Q: The target is a pectinesterase inhibitor domain-containing protein from Musaceae: MAAQSLTAAFLVLVTTISSHLLTSTATHDPDDYLNAACNATRYPSLCVRSLAGFSRAAAPENPCLWARAAVVVTAVESERVGGYLAGLQRGGRMRGRRARAALADCVECLADAVSELRDALAELRQLQRTTFAWQMSNVETWVSAALTNQDTCLDGFAELQGKGAVVSVITSKVSNATYFTSNALALVNKLASTGGTS

The starting binder is a nanobody, numbered sequentially along its chain: QVQLQESGGGLVQAGGSLRLSCAASGTDDIFDFDGWYRQAPGKQREWVAGIFINGLILYADFVKGRFTISRDNAKNTVFLQMNSLKPEDTAVYYCNRFRIDEDKPETPWGKGTQVTVSS

Predicted structure:
Amino acid sequence: MAAQSLTAAFLVLVTTISSHLLTSTATHDPDDYLNAACNATRYPSLCVRSLAGFSRAAAPENPCLWARAAVVVTAVESERVGGYLAGLQRGGRMRGRRARAALADCVECLADAVSELRDALAELRQLQRTTFAWQMSNVETWVSAALTNQDTCLDGFAELQGKGAVVSVITSKVSNATYFTSNALALVNKLASTGGTS
Amino acid sequence: QVQLQESGGGLVQAGGSLRLSCAASGTDDIFDFDGWYRQAPGKQREWVAGIFINGLILYADFVKGRFTISRDNAKNTVFLQMNSLKPEDTAVYYCNRFRIDEDKPETPWGKGTQVTVSS
Repeated sequence: MAAQSLTAAFLVLVTTISSHLLTSTATHDPDDYLNAACNATRYPSLCVRSLAGFSRAAAPENPCLWARAAVVVTAVESERVGGYLAGLQRGGRMRGRRARAALADCVECLADAVSELRDALAELRQLQRTTFAWQMSNVETWVSAALTNQDTCLDGFAELQGKGAVVSVITSKVSNATYFTSNALALVNKLASTGGTS
Repeated sequence: QVQLQESGGGLVQAGGSLRLSCAASGTDDIFDFDGWYRQAPGKQREWVAGIFINGLILYADFVKGRFTISRDNAKNTVFLQMNSLKPEDTAVYYCNRFRIDEDKPETPWGKGTQVTVSS
């Protein structure tokens, strides 16, 4: 009698737990939503680390939140890299005419990328149901343009590889900014695919 | 050691306003993000608003233009102006701050400041 009762209770408990796990995956702790959002990105570890401020609190599954957050952190990182480059330029640390020209172009490219990311964020703040598809097309265009500007900077330094530690540091920092921008584009695309259902 | 102190809460009628403050002491560090969070009884802490070092701002969807986050760098203080308050805004409000892409120990939470909105 006791063994049969324990067996039945255990079976019901196991099936109940299994149902909760299957049906509750979307309502678990905040790390679950962050990890799920970042799993679609090319650089998921960077995605998680860069959006950590939002994981310190419970957040619903919200593609709009994650897209906005990713665009903002990408803009912050791109400004940080642009500031580094501008500092090199003002300090006169870059030797050689070609290297100085590449640096000047890259300073401008990063500034343009930041401007495009800010335009994308402004659009993401004012999404409306009736214009959603058009607005998301604009956002995708601006984030893609930001990536292109960052890649253009890298291309300008491609011929200068091996020309000193400064070029290696520049390449590393700008490449890192492209990783942020790639992740932001992935989250923007995920938001666009929802058709505006929040 | 960084210490955060929230203030400015209180009891207010629905439709009223409050201005919250968060002072930081024990550091001259520059952080990438300053955030406001809230926790109602029996619920998990949720993010309300954030301001980034470059001046960019995000709000949770439920804010809907009612709250404004701002920062005074000279005083190392972050503010949350809350207007058109609703009973649903009743919670303890906390601030916190961090660096993007940083794997360092978290800044400890402060004690928070109670906001109570009566019907």

A: Nothing here comes from binding experiments; every structure and outcome is a model's prediction.

Q: Say whether L56→I, N96→R and D101→Y in the binder together raise predicted binding.

A: They don't; it is flat, so the starting design remains the template, the best so far. In CDR3, Y101 trades a salt bridge with target R49 for hydrogen bonds to E77 and N176 and contact with F180. R96 puts a positive charge beside target R56, where asparagine made a hydrogen bond. I56 adds contact with target R118, while framework contacts with target A57 and A58 disappear. Gains and losses may cancel.

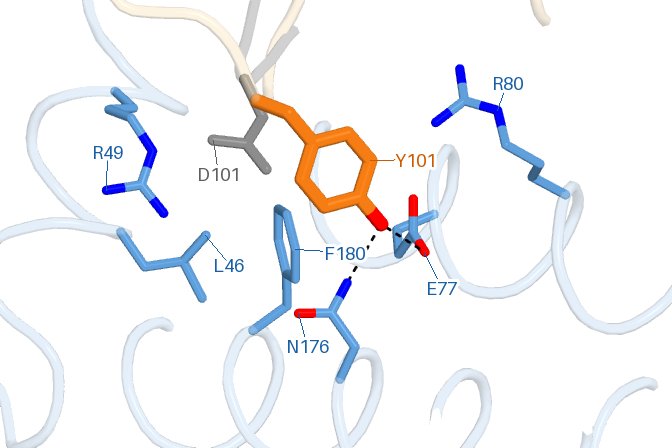
D101→Y near target R49, E77, N176 and F180, with the old side chain gray, the new one orange and target residues blue. Dashes in these pictures mark polar contacts in a single prediction; a bond that most other predictions lack is treated as absent in the text.

Q: Is D32→N expected to make the binder stick better?

A: No, predicted binding is far worse. D32 in CDR1 forms a salt bridge with target R80, and the mutant has no reliable pose. Asparagine is similar in size but neutral, which suggests that the charge matters.

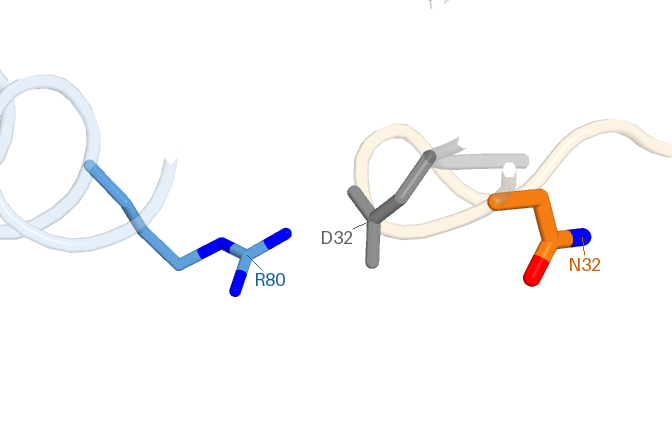
D32→N by target R80, overlaid on the template's pose.

Q: Does the mutant with F52→L, I53→L and L56→V represent an improvement?

A: No, a large predicted regression, with no convincing placement on the target. In the template's CDR2, F52 lies against target F54, V72, V73 and V76, I53 grazes V76, and L56 meets V72 and L121. Shrinking side chains may leave this hydrophobic patch underfilled, though no single mutation can be blamed.

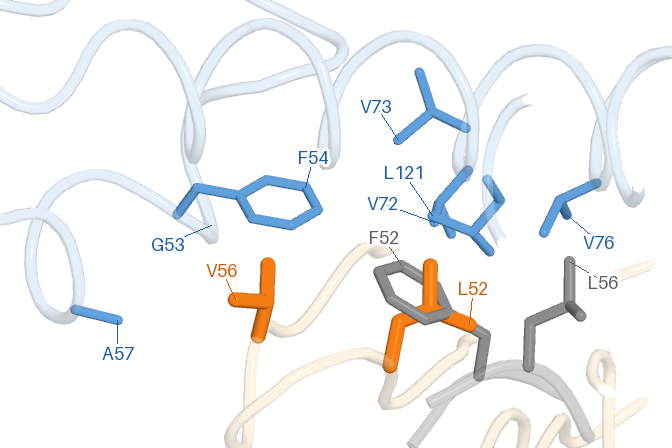
F52→L and L56→V near target F54, V72, V73, V76 and L121.

Q: Are F52→N, L56→E and F98→L favourable together?

A: No, the prediction is strongly unfavourable, and the pose is uncertain. Both CDR2 positions turn from hydrophobic to polar, and CDR3 loses the ring resting on target G53. Asparagine seems a poor substitute for F52 among the target's valines, but the effects cannot be separated.

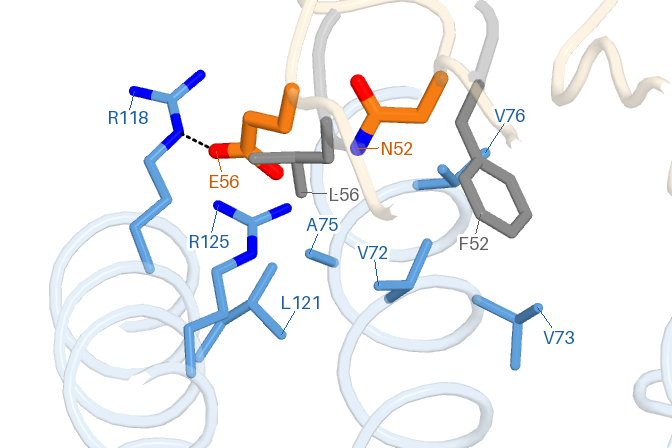
F52→N and L56→E near target V72, V73, V76, L121 and R125.

Q: Is the mutant with I57→L, I100→M and T107→I predicted to bind less well than the template?

A: Yes, its predicted binding is much weaker. I100 nestles among target S50, V73, V76 and F180, whereas methionine keeps only V73 and F180. Backbone hydrogen bonds from binder 57 to target R125 and binder 107 to target R56 vanish too. All the replaced residues branch close to the backbone, so their stiffness may help position the loops.

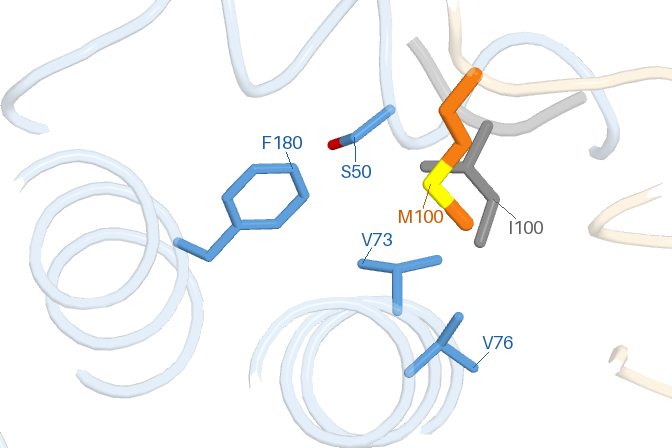
I100→M among target S50, V73, V76 and F180.

Q: True or false: D32→W, I53→F and L58→W are predicted to favour binding.

A: False; they are predicted to disfavour it heavily, leaving no dependable pose. W32 cannot form the salt bridge with target R80, which may be explanation enough. The added rings could also crowd CDR2, where L58 fits against target F54, R68 and A69.

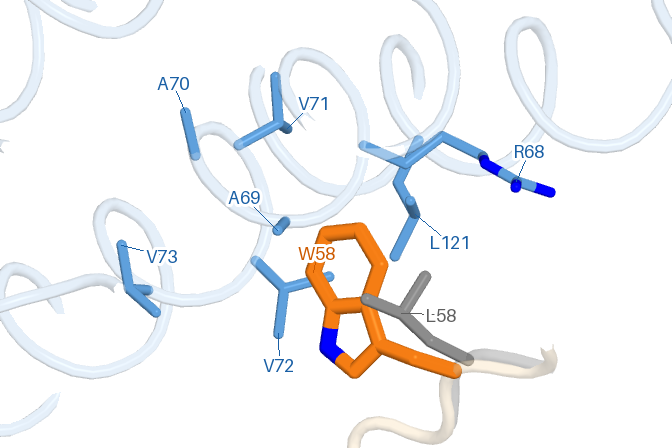
L58→W near target R68, A69 and V72, overlaid on the template's pose.

Q: Say whether L58→V, F98→L and T107→A raise predicted binding.

A: They don't; they lower it sharply, and the model cannot settle on a pose. Each side chain shrinks, possibly loosening the hold of binder 58 on target F54, R68 and A69, and of binder 98 on G53. T107 bonds to target R56 through its backbone, so any effect of alanine may be indirect.

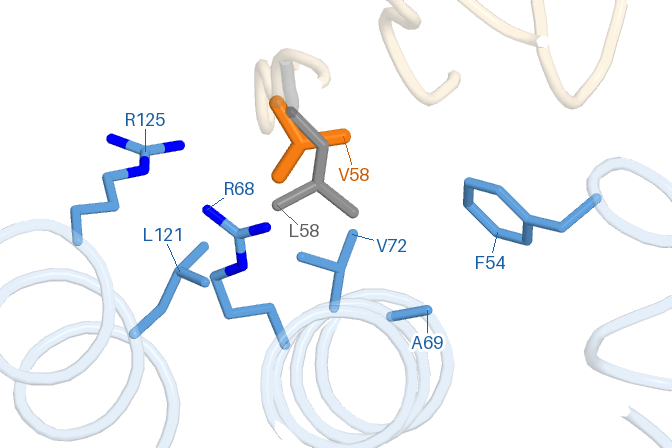
L58→V near target F54, R68 and A69, overlaid on the template's pose.

Q: Is N54→L expected to tighten binding?

A: No, it is predicted to weaken it greatly, with no trustworthy pose. Binder N54 in CDR2 touches target V76 and hydrogen-bonds to E79, while its backbone bonds to R118. Leucine cannot supply the side-chain bond and would put a greasy group beside a charge, a likely reason.

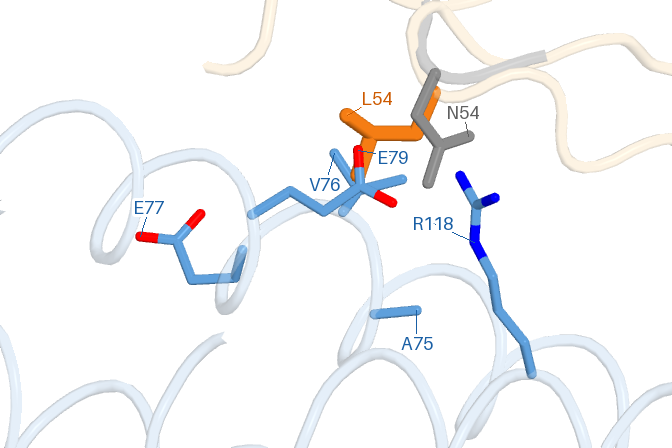
N54→L near target V76, E79 and R118, overlaid on the template's pose.

Q: Is L58→F alone an improvement?

A: No, a steep regression in the prediction, which finds no clear binding arrangement. Phenylalanine is hydrophobic like leucine, so the trouble is probably shape: a broad, rigid ring may not suit the space by target F54, R68 and A69.

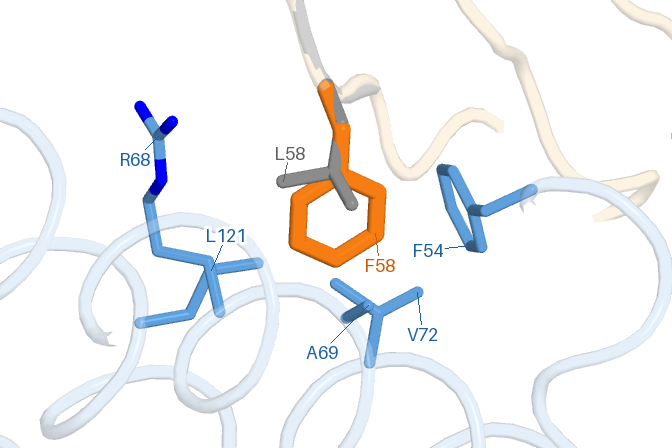
L58→F near target F54, R68 and A69, overlaid on the template's pose.

Q: Is D101→G a favourable change?

A: Yes, it is predicted to be favourable, and this mutant becomes the template. The salt bridge with target R49 gives way to hydrogen bonding from the glycine backbone, including to R49's own backbone. Removing the side chain plausibly lets CDR3 approach more closely. The gain comes despite binder E106 losing its salt bridge with target R56.

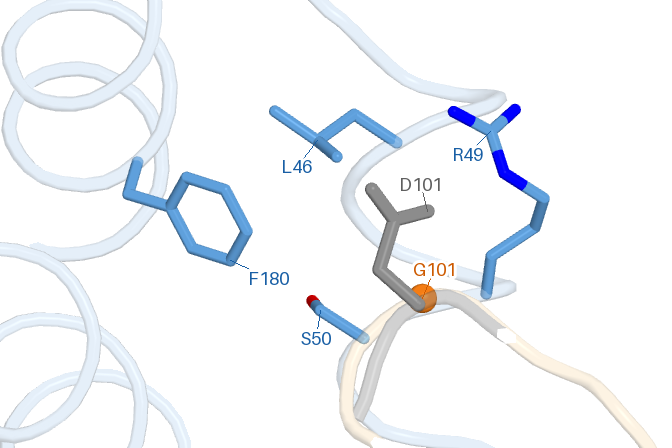
D101→G near target L46, R49, S50 and F180.

Q: Is the mutant with F33→I, L56→E and P105→E expected to bind less well than the template?

A: No, it is predicted to bind better, and all three mutations enter the template. E56 still touches target V72 and L121, leaves R118 and gains a salt bridge with R125. Neither I33 nor E105 makes lasting contact, and the binder loses N54's hydrogen bond to target E79 and D61's salt bridge with target R68. The new charge pair is a plausible cause, though not isolated, and glutamate at 56 is evidently tolerated with F52 and F98 intact.

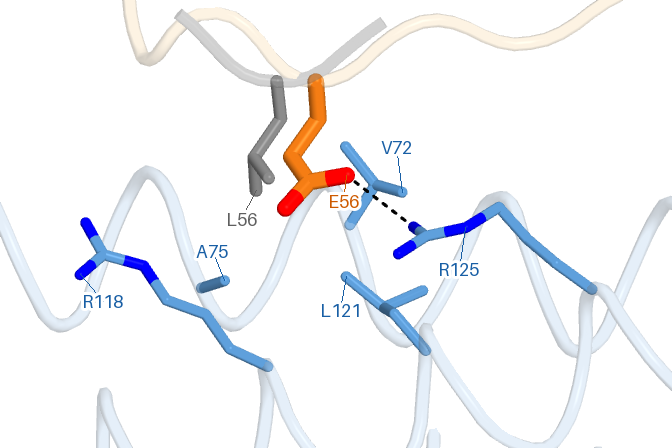
L56→E near target V72, R118, L121 and R125.

Q: True or false: F31→Y, F98→G and I100→V are expected to favour binding.

A: False; the prediction disfavours them. Glycine gives up F98's contacts with target G53 and R56. V100 keeps target V73, V76 and F180 but not S50 or E77, and binder G101 loses a hydrogen bond to target R49. Position 31 stays off the interface. Losing the ring at 98 may be the main cost.

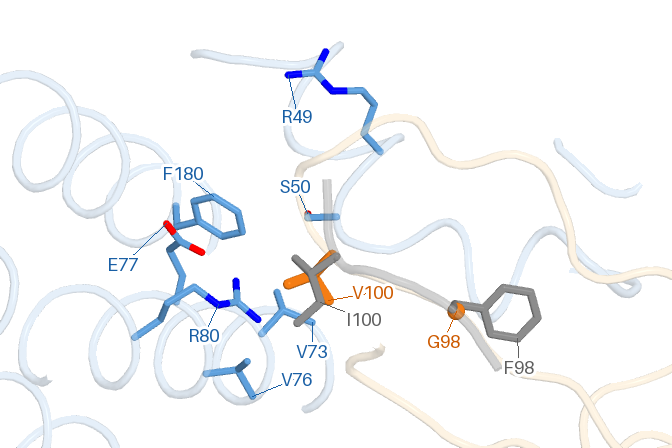
I100→V and F98→G near target R49, S50, V73, V76, E77 and F180.

Q: Say whether I100→V, D103→G and K104→P raise predicted binding.

A: They do, and this mutant becomes the template. V100 touches only target V73 and V76, and G103 stays clear, but P104 settles against target G53, where lysine had no stable contact. The pose shifts: binder D32 gains target V76, and binder Q44 moves from target A58 to hydrogen-bond with R56, while other framework contacts with A57 and A58 go. Glycine followed by proline may reshape CDR3 to fit better.

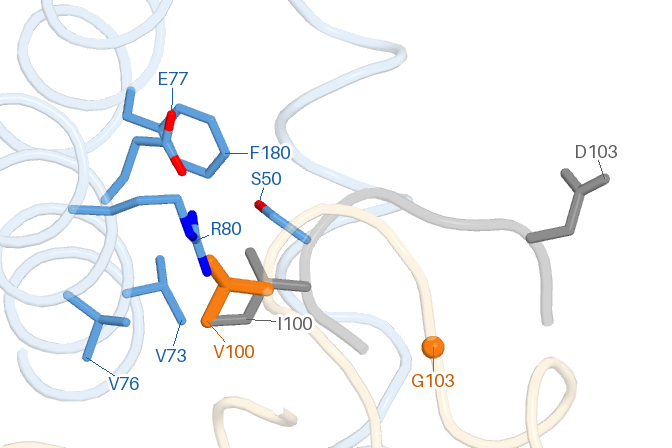
I100→V and D103→G, with target S50, V73, V76, E77 and F180.

Q: Is restoring isoleucine with V100→I expected to help the binder stick?

A: No, predicted binding stays roughly where it was, and valine is kept. Isoleucine regains target S50 and F180, but binder E46 and W47 lose contacts with target R56 and S55, respectively. Either side chain serves, which suggests that the previous gain came from positions 103 and 104.

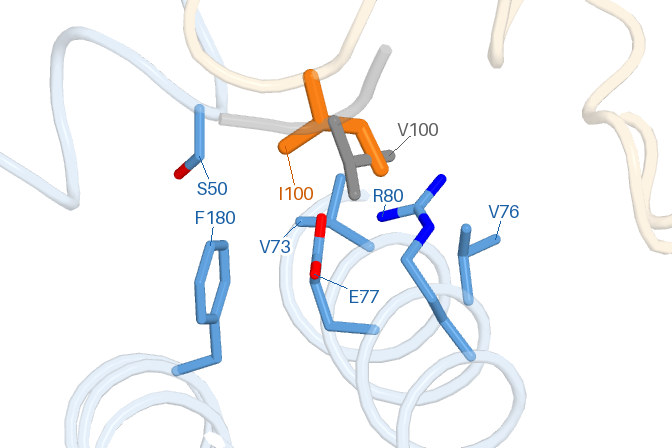
V100→I among target S50, V73, V76 and F180.

Q: Does combining D32→P, E56→Q and P104→G represent an improvement?

A: No, a severe predicted regression, without a credible pose. The mutations remove the charges that pair with target R80 and R125, along with the proline against target G53. Each could contribute, and neutralising D32 alone was already very costly.

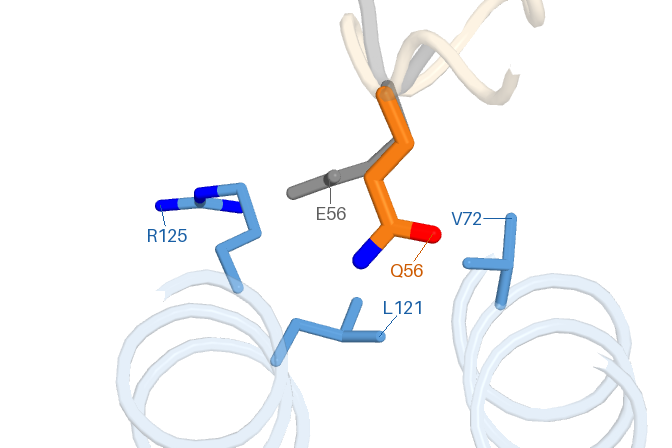
E56→Q near target V72, L121 and R125, overlaid on the template's pose.

Q: Are F52→Y, L58→F and G101→L favourable?

A: No, they are modelled as highly unfavourable. Y52 retains target V72 and V73 but loses F54 and V76. F58 adds target L65, and L101 exchanges the backbone bond with target R49 for contact with F180. The pose moves, taking binder Q44 off target R56. Extra bulk may push the binder out of place, consistent with the earlier L58→F result.

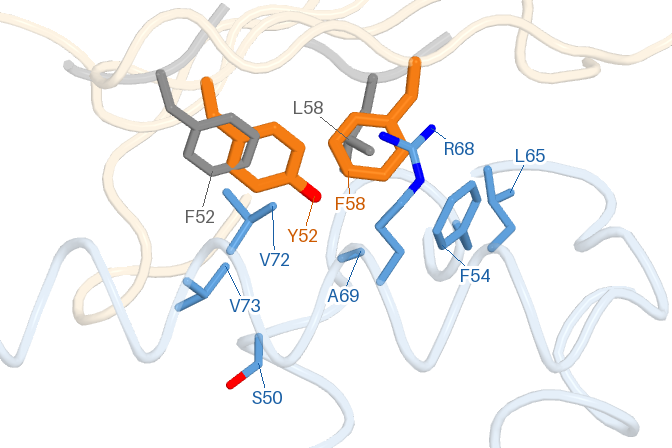
L58→F and F52→Y near target F54, L65, R68, A69, V72 and V73.

Q: Is the mutant with I57→W, G101→Y and P104→Y predicted to bind less well than the template?

A: Yes, its predicted binding is weaker. Position 57 switches its backbone bond from target R68 to R125, and Y104 meets target A52 instead of G53. Y101 abandons target R49 and spreads across V73, V76, E77, R80 and F180. The binder shifts, gaining salt bridges but losing Q44's grip on target R56. With so much new contact, the contacts alone do not explain the decline.

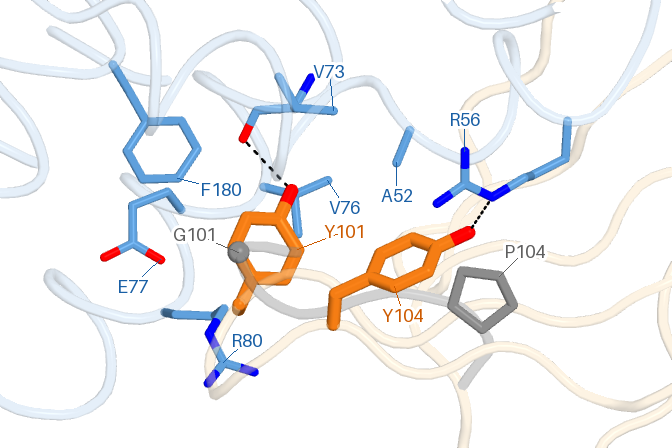
G101→Y and P104→Y near target A52, V73, V76, E77, R80 and F180.

Q: Which design is best overall?

A: The template carrying F33→I, L56→E, I100→V, D101→G, D103→G, K104→P and P105→E. It is predicted to bind far better than the start, with a confidently modelled interface.

Its sequence is: QVQLQESGGGLVQAGGSLRLSCAASGTDDIFDIDGWYRQAPGKQREWVAGIFINGEILYADFVKGRFTISRDNAKNTVFLQMNSLKPEDTAVYYCNRFRVGEGPEETPWGKGTQVTVSS

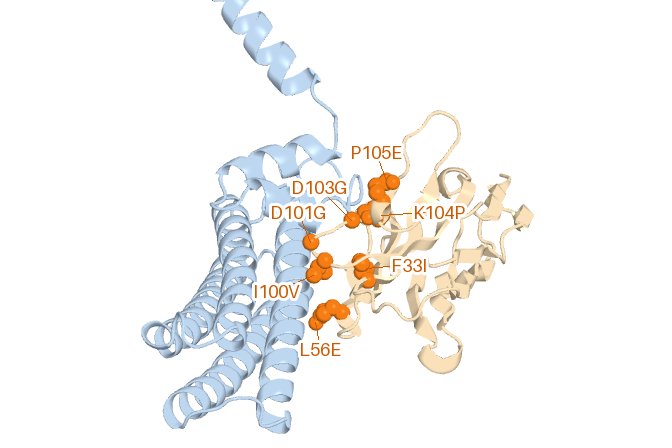
The whole final complex, with the target pale blue, the binder pale orange and side chains that differ from the start as orange spheres.

Q: What does this target want from a binder?

A: The predictions favour a closely fitted hydrophobic centre: binder F52 against target F54, V72, V73 and V76, L58 against R68, A69 and V72, and valine or isoleucine at 100 against V73 and V76. Framework W47 extends this to target F54 and L65, and F98 covers target G53.

Around that centre, they favour polar partners: binder D32 for target R80, N54 for target E79 and probably E56 for target R125. In CDR3 they favour glycine at 101, whose backbone bonds to target R49, and glycine and proline together at 103 and 104.

The clearest things to avoid are neutralising D32, making N54 hydrophobic and putting a ring at 58. Replacing F52 or F98 also fares poorly, though only seen alongside other mutations. Larger side chains that simply touch more of the target bring no predicted gain here.